# Antibody side chains at the surface of PrtN

The antibody Fv described here covered a patch of helices and loops on the pyocin activator protein PrtN from Pseudomonadota. The patch ran from a leucine-bearing helix, past a neighboring arginine and phenylalanine, to a pair of aspartates on a second helix. All structures and binding changes below were computed predictions, and none was observed experimentally.

Target sequence: MSTPPDPTLAAALERELFARFGPLLGGDDLWGALGYPSMEAFRQALARNQLPVPVFPLPHRRGKFALVKDVAQWLAACRATATRPTPYSCLP

Starting design: VH: EVQLVQSGAEVKKPGESLKISCKGSGYDFTSNSIGWVRQMPGKGLEWMGMIQPGNSFTRYSPSFQGQVTISADKSITTAYLQWSSLKASDTAMYYCARERIFIPLGIMAPWGQGTLVTVSS VL: DIVMTQTPLSSPVTLGQPASISCRSSQSLLDALGQTLLSWLQQRPGQPPRLLIYKVSNRASGVPDRFSGSGAGTDFTLKISRVEAEDVGVYYCMQRTLVPSTFGGGTKVEIK

Predicted complex (target, then binder):
């Protein structure tokens, strides 16, 4: 991570996401929150190991998930360092 | 085409249990949340809660916490709203709707056609 | 819970004339990303609700351009530039910024 995330923004984002989704973000809201234009774009990035946060399956569950904490920290880092956010790339 | 189709109208007596259904089709059911909304006769809309079928996470409005159970069976792409003991005040139209936060179109769309529940002695 | 207050409760309008519906929230609807998750719904008689406007001012697919939304913070407005017969129904604002999501009390639009 080349620029540290704003801890206040990261905490606020985590709190808001957790209130809505609990600890895990999945499905359309996962790729939407990461800025991908479609599930297909998200799956291509996953296959190329280009996702900006850890994404993992759960036992006995369909689909892929990310921790709300990780997504919040990544979004805060993107805001802190980028003046032109993009759907596919931001700071690791 | 994305559709939510709800179970048919119910006429019940106080104290009876009830489970109504909302079947999703035309999309990956586990990729989106399903919300439930109550509309009492002649009244406005009330958000009751939601479920994420992919991980079974549920969230209830405080007004409905402990009053109903929201669940889903992803093998048949169906969400449920359930009462263990109905009251006359549960008489209302109940809607399901697909919820997404981060996708601009269809943020709360589509809606099911509604299930009328009538509870009277 | 965020209280959403709509005015007027009833809006009888002459066909072809504008209508304006106000929605006020008990606290700011701005989230940590600077987005305002305020929606407008239309419920025609005997039908389920239909999404008209999301994120204050964005029309949903298939919604005519005579519908427009505006506002910020706690004050929001839905306008219908020229009311048509098909616009009869009840309109609700809805916030999704905080859980639980909450609705305004509704505004009935009818042709006089």
């Amino acid at each position: 991570m080349s620029t540290p995330p704003d801890p206040t923004l990261a905490a606020a984002l985590e709190r808001e996401l957790f209130a809505r989704f609990g600890p895990l973000l999945g499905g359309d809201d996962l790729w939407g929150a990461l800025g991908y234009p479609s599930m297909e774009a998200f799956r291509q990035a996953l296959a190329r190991n280009q996702l900006p946060v850890p994404v993992f399956p759960l036992p006995h569950r369909r689909g892929k998930f990310a921790l709300v904490k990780d997504v919040a920290q990544w979004l805060a880092a993107c805001r802190a360092t980028a003046t032109r956010p993009t759907p596919y790339s931001c700071l690791p | 085409e994305v559709q939510l189709v709800q179970s048919g109208a119910e006429v019940k007596k106080p104290g009876e249990s009830l489970k109504i259904s909302c079947k999703g089709s035309g999309y990956d059911f586990t990729s989106n949340s399903i919300g439930w909304v109550r509309q009492m006769p002649g009244k406005g809309l009330e958000w009751m809660g939601m479920i994420q079928p992919g991980n079974s996470f549920t969230r209830y409005s405080p007004s409905f916490q402990g009053q109903v159970t929201i669940s889903a069976d992803k093998s048949i792409t169906t969400a449920y709203l359930q009462w263990s003991s109905l009251k006359a005040s549960d008489t209302a139209m109940y809607y399901c709707a697909r919820e997404r936060i981060f996708i601009p179109l269809g943020i709360m769309a589509p809606w099911g056609q509604g299930t009328l529940v009538t509870v009277s002695s | 819970d965020i209280v959403m207050t709509q005015t007027p409760l009833s809006s009888p309008v002459t066909l072809g004339q504008p209508a304006s519906i106000s929605c006020r929230s008990s606290q700011s609807l701005l989230d940590a990303l600077g987005q305002t998750l305020l929606s407008w719904l239309q419920q025609r008689p005997g039908q389920p609700p239909r999404l008209l406007i999301y994120k204050v001012s964005n029309r949903a697919s298939g919604v005519p351009d005579r519908f427009s939304g505006s506002g910020a913070g706690t004050d929001f407005t839905l306008k219908i530039s020229r009311v048509e017969a098909e616009d009869v129904g009840v309109y609700y604002c809805m916030q999704r910024t905080l859980v639980p999501s909450t609705f305004g009390g509704g505004t009935k639009v009818e042709i006089k």

The prefixes H: and L: mark the binder's heavy and light chains, and unprefixed residues belong to the target. Numbering is sequential along each chain. Each candidate was made from the running best and compared with it.

## CDR-H2 and CDR-H3 around F21

With H:Q52→R, predicted binding weakened. The glutamine in CDR-H2 had rested against F21 and hydrogen-bonded to its backbone. The arginine could not be placed reliably, so a poor fit for the longer, charged side chain was only an inference. The starting design remained the running best.

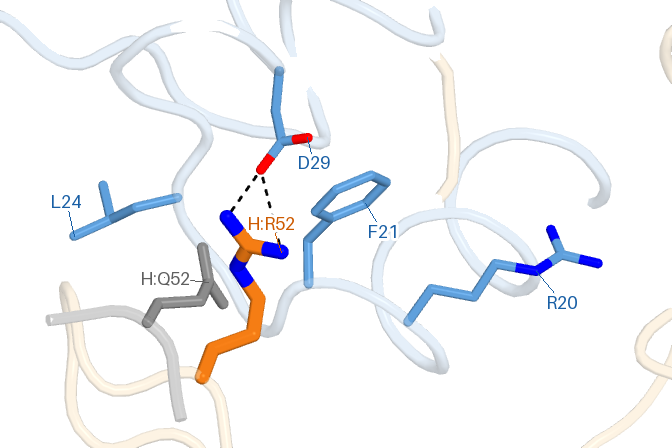
H:Q52→R near R20, F21, L24 and D29, with the old side chain gray, the new one orange and target residues blue. The close-ups each come from a single predicted structure, whose polar contacts are dashed; the text counts only contacts that most of the models share.

From what the model said, H:I101→F likely enhanced binding. Both residues at this CDR-H3 position lay against R20 and F21 and made a backbone hydrogen bond to D29. The partners were unchanged, but the broad aromatic ring may have covered them better. This candidate became the running best.

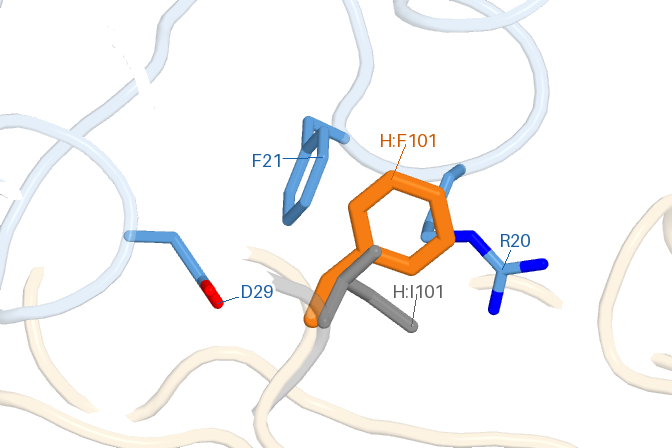
H:I101→F beside R20, F21 and D29.

For H:N55→I, the computed binding verdict was unfavorable. Isoleucine kept this CDR-H2 position's contact with F65 and also reached L24, but H:Q52 lost its packing and hydrogen bond with F21. The extra nonpolar contact apparently did not repay that loss, and the change was dropped.

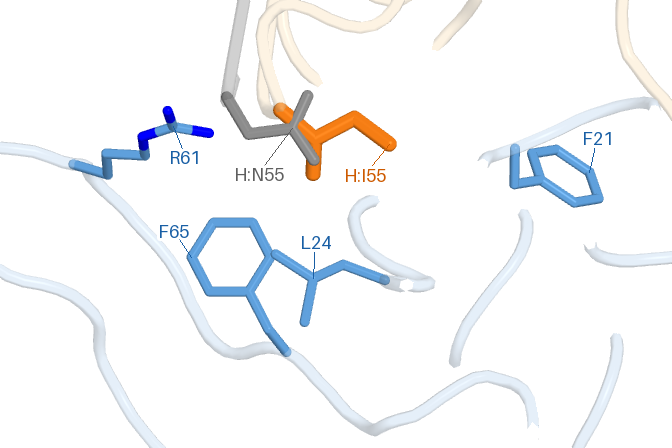
H:N55→I among F21, L24, R61 and F65.

## The light chain and CDR-H3 along the helices

Once L:V99→Y was introduced, the Fv became a far weaker binder in the model. Valine in CDR-L3 had touched A19 and R20, whereas tyrosine touched only A19, and the hydrogen bond from H:N32 to D28 also disappeared. The ring was perhaps too bulky for this spot, and valine stayed.

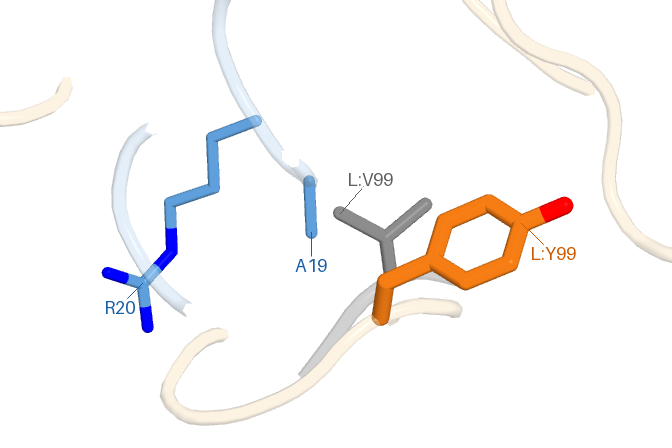
L:V99→Y beside A19 and R20.

The binder was altered by H:F101→M + H:P104→A. Its predicted grip was thereby greatly loosened. In CDR-H3, the phenylalanine had covered R20 and F21 while the proline grazed W31. Neither replacement had a dependable modelled position, and the cost could not be divided between them. Both were discarded.

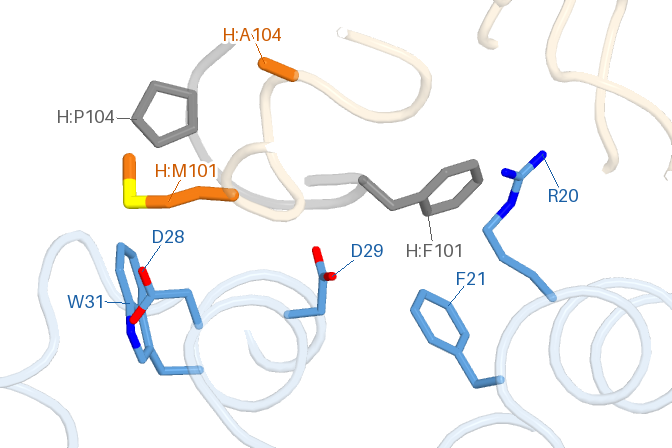
H:F101→M + H:P104→A laid onto the earlier design's pose, near R20, F21, D29 and W31.

With L:A32→L, predicted binding held about steady. Alanine in CDR-L1 had met A12 and L13 and made a backbone hydrogen bond to E16. Leucine lost that bond but extended the packing to L9 and E16. Elsewhere, L:D31 no longer sat near the like-charged E16, H:F101 gained packing against D29, and L:V99 left A19. These shifts may have cancelled out, and alanine was retained.

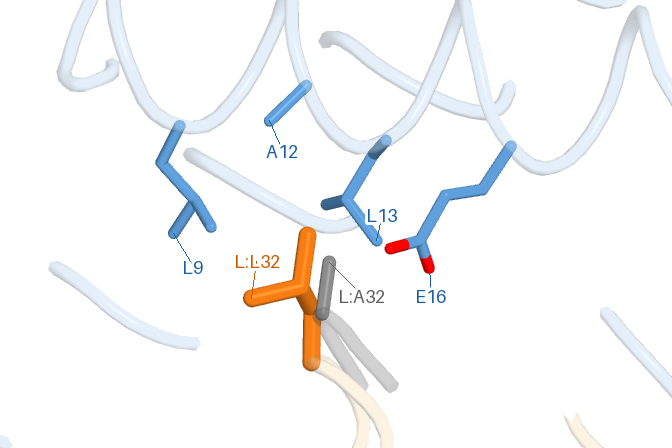
L:A32→L facing L9, A12, L13 and E16.

## The heavy chain around D28, D29 and W31

According to the model, H:I103→G likely enhanced binding. Isoleucine had leaned on D28 and W31, while glycine only brushed G32. However, its CDR-H3 neighbors gained packing, H:R100 against D28 and H:F101 against D29. Removing a branched side chain plausibly let the loop settle closer. This candidate became the running best.

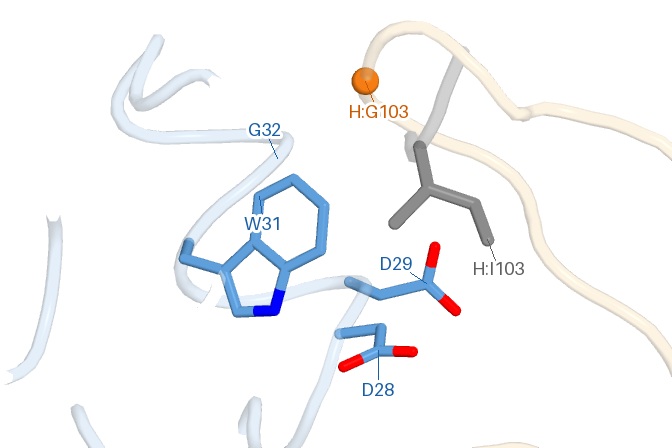
H:I103→G near D28, D29, W31 and G32.

For H:F101→E, the predicted verdict was strongly unfavorable. Glutamate formed a salt bridge with R20 and kept the F21 contact and the backbone bond to D29. It lost the ring's packing against R20 and D29, and H:M50 also lost contact with R20. A charge pair seemed a poor substitute for aromatic coverage, so phenylalanine stayed.

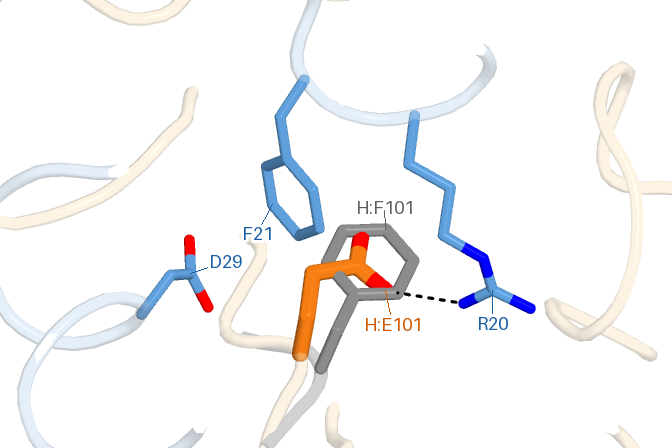
H:F101→E beside R20, F21 and D29.

Once H:S31→K was introduced, the Fv became a weaker predicted binder. Lysine preserved this CDR-H1 position's contact with G27 and its backbone bond to D28, and it reached M39. It also brought a positive charge close to R43, and repulsion may have outweighed the added packing. Serine was kept.

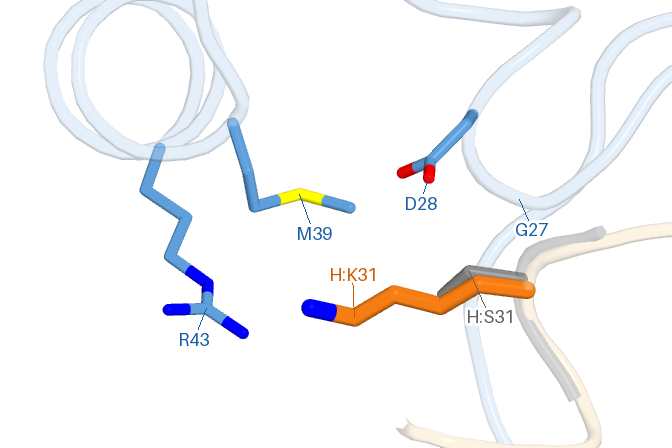
H:S31→K among G27, D28, M39 and R43.

The binder was altered by H:P104→L. Its modelled grip was thereby loosened sharply. Proline had rested against W31 in the running best, and the leucine's position was uncertain. Because proline restricts the backbone, it may have held CDR-H3 in a useful shape. It remained in place.

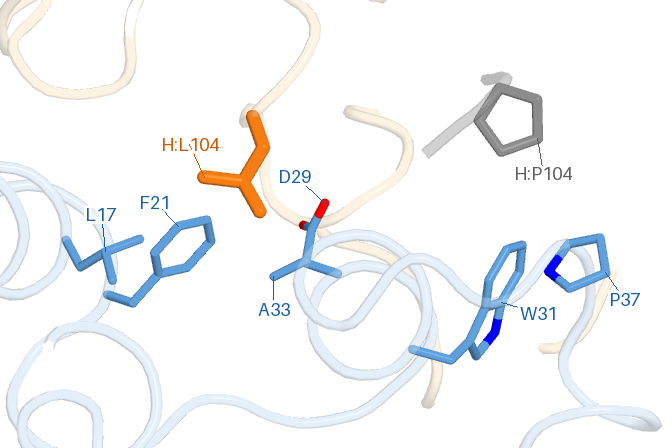
H:P104→L laid onto the earlier design's pose, near F21, D29, W31 and A33.

With H:F101→I, predicted binding weakened greatly. The ring had spanned R20, F21 and D29, whereas isoleucine, the starting residue, could no longer be placed with confidence. This agreed with the earlier preference for phenylalanine, now in a loop carrying H:G103, and the running best stood.

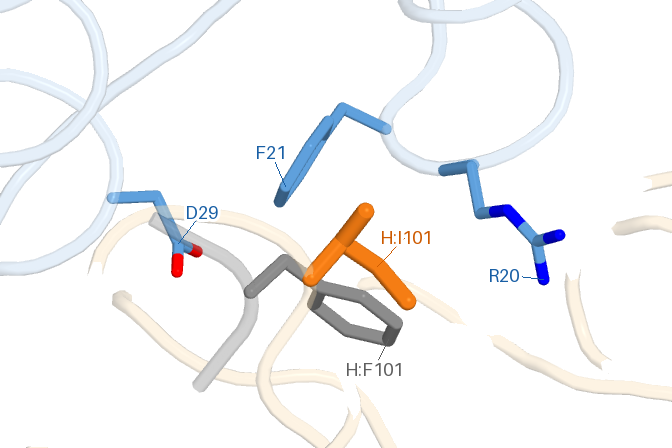
H:F101→I beside R20, F21 and D29.

From what the model said, H:R100→T likely had little effect on binding. Arginine had packed against D28 and formed a salt bridge with it, while threonine only skimmed D28 and D29. The bridge therefore looked dispensable, although arginine was carried forward.

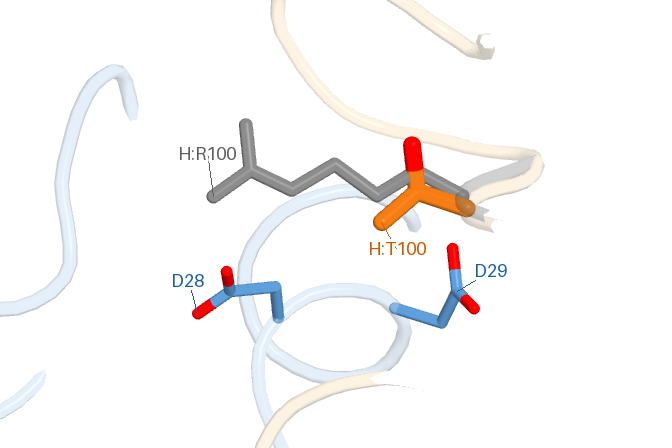
H:R100→T near D28 and D29.

For H:R100→Q, the computed verdict was unfavorable. Glutamine also gave up the bridge and packing, leaving faint contact with D28, D29 and W31. Since threonine had lost the same interactions at no clear cost, the contacts did not explain the difference. Arginine again stayed.

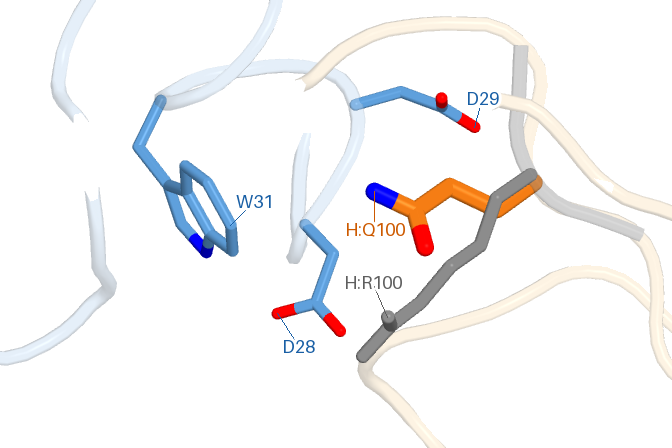
H:R100→Q near D28, D29 and W31.

## Binder loops across R20, F21 and D28

Once H:S31→A + H:M50→L was introduced, the Fv was predicted to bind about as tightly as before. Alanine kept the backbone bond to D28 but lost the packing against G27. In CDR-H2, methionine had touched R20 and F21, while leucine scarcely reached R20. The lighter contact appeared tolerable, but the pair was not adopted.

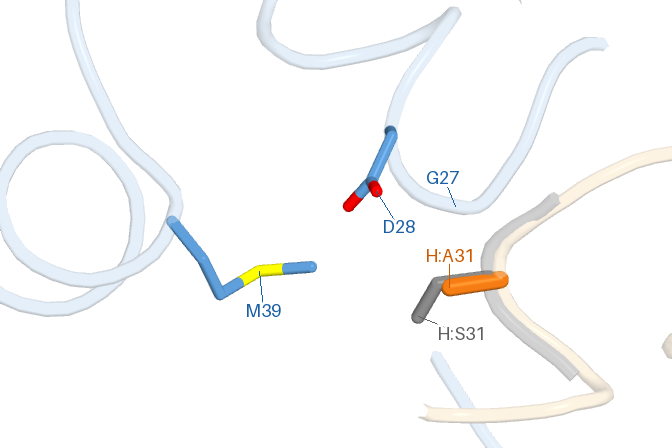
H:S31→A near G27, D28 and M39.

The binder was altered by H:N55→F. Its predicted grip was thereby loosened. Like isoleucine before it, phenylalanine added L24 to the F65 contact while H:Q52 lost its hold on F21. L:A32 also left A12. The repeated pattern suggested that larger nonpolar residues here displaced H:Q52, and asparagine was retained.

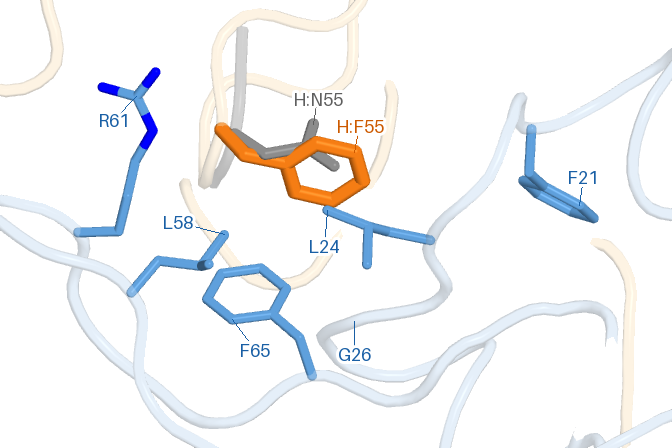
H:N55→F among F21, L24, L58, R61 and F65.

With H:F102→N, modelled binding weakened severely. This CDR-H3 phenylalanine had nestled among L17, F21, D29, G32 and A33. Asparagine kept most of those partners and added a hydrogen bond to the D29 backbone, but it missed L17. Packing of H:F101 against D29 and L:V99 against A19 also vanished. The site seemed to need nonpolar bulk, and the ring stayed.

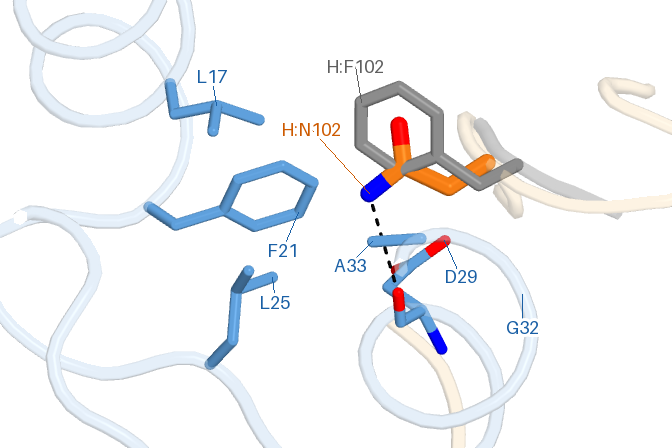
H:F102→N among L17, F21, D29, G32 and A33.

According to the model, H:S31→H + H:M50→D likely diminished binding by a large margin. Histidine kept serine's contacts and added packing against D28 and M39. Aspartate lost methionine's contacts with R20 and F21 and found no stable partner. Also lost were the H:R59 bond to F18, the H:R100 salt bridge and the H:F101 packing against D29. A charge at a nonpolar position was a plausible cause, but neither change was tested alone. Both were dropped.

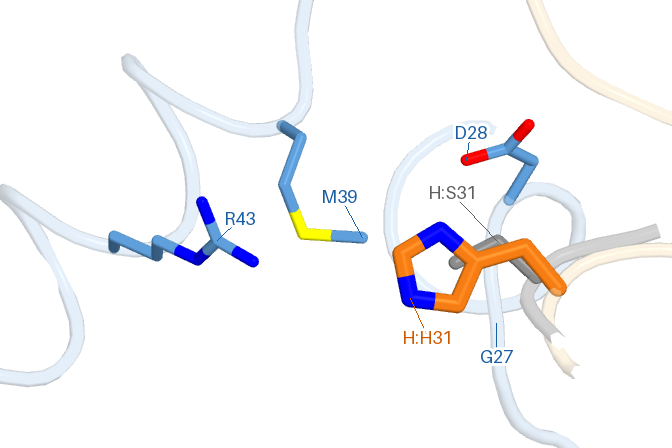
H:S31→H among G27, D28, M39 and R43.

For H:N32→S + L:S101→N, the predicted verdict was favorable. In CDR-H1, serine gave up asparagine's hydrogen bond to D28, while H:R98 in CDR-H3 gained a salt bridge to that aspartate. In CDR-L3, asparagine hydrogen-bonded to R20 just as serine had. The smaller H:S32 may have made room for the bridge, though neither change could be credited separately. Both were carried forward.

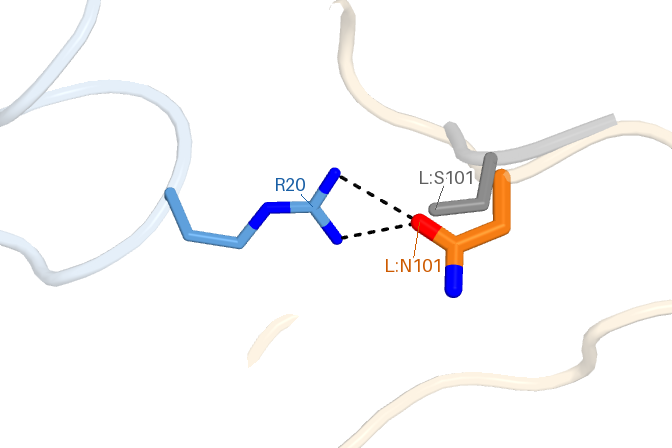
L:S101→N beside R20.

## The whole interface

The best design overall carried H:N32→S + H:I101→F + H:I103→G + L:S101→N. It was predicted to bind far better than the start, and its interface was modelled with confidence.

Final design: VH: EVQLVQSGAEVKKPGESLKISCKGSGYDFTSSSIGWVRQMPGKGLEWMGMIQPGNSFTRYSPSFQGQVTISADKSITTAYLQWSSLKASDTAMYYCARERFFGPLGIMAPWGQGTLVTVSS VL: DIVMTQTPLSSPVTLGQPASISCRSSQSLLDALGQTLLSWLQQRPGQPPRLLIYKVSNRASGVPDRFSGSGAGTDFTLKISRVEAEDVGVYYCMQRTLVPNTFGGGTKVEIK

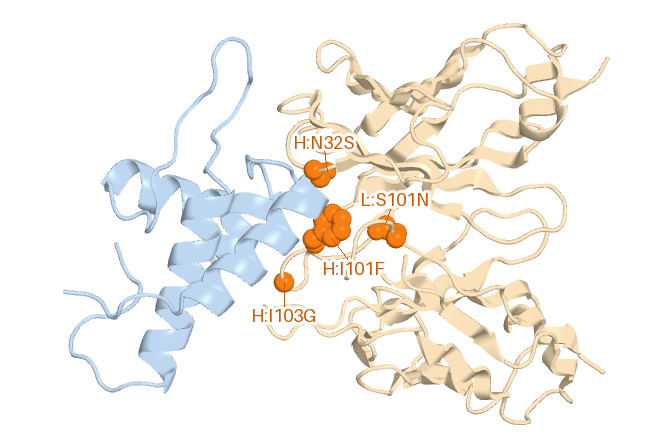
The final complex, with the target pale blue, the binder pale orange and side chains that differ from the start as orange spheres.

The predictions favored an aromatic center in CDR-H3, with H:F101 across R20 and F21 and H:F102 reaching L17, both tied to D29 through their backbones. Behind the rings, they preferred glycine to isoleucine at H:103 and proline to leucine at H:104, probably for reasons of loop shape.

Around that center, the favored design met the F21 backbone with H:Q52, supported by a small polar residue at H:55. It flanked R20 with nonpolar H:M50 and compact L:V99 and offered it a hydrogen bond from L:N101. It paired D28 with H:R98 and H:R100, although threonine served about as well at H:100. Either alanine or leucine suited L:32.

The predictions argued against replacing either central ring, even to gain a salt bridge or hydrogen bond. They also disfavored arginine at H:52, lysine at H:31 near R43, tyrosine at L:99 and large nonpolar residues at H:55, where added contact came at a neighbor's expense.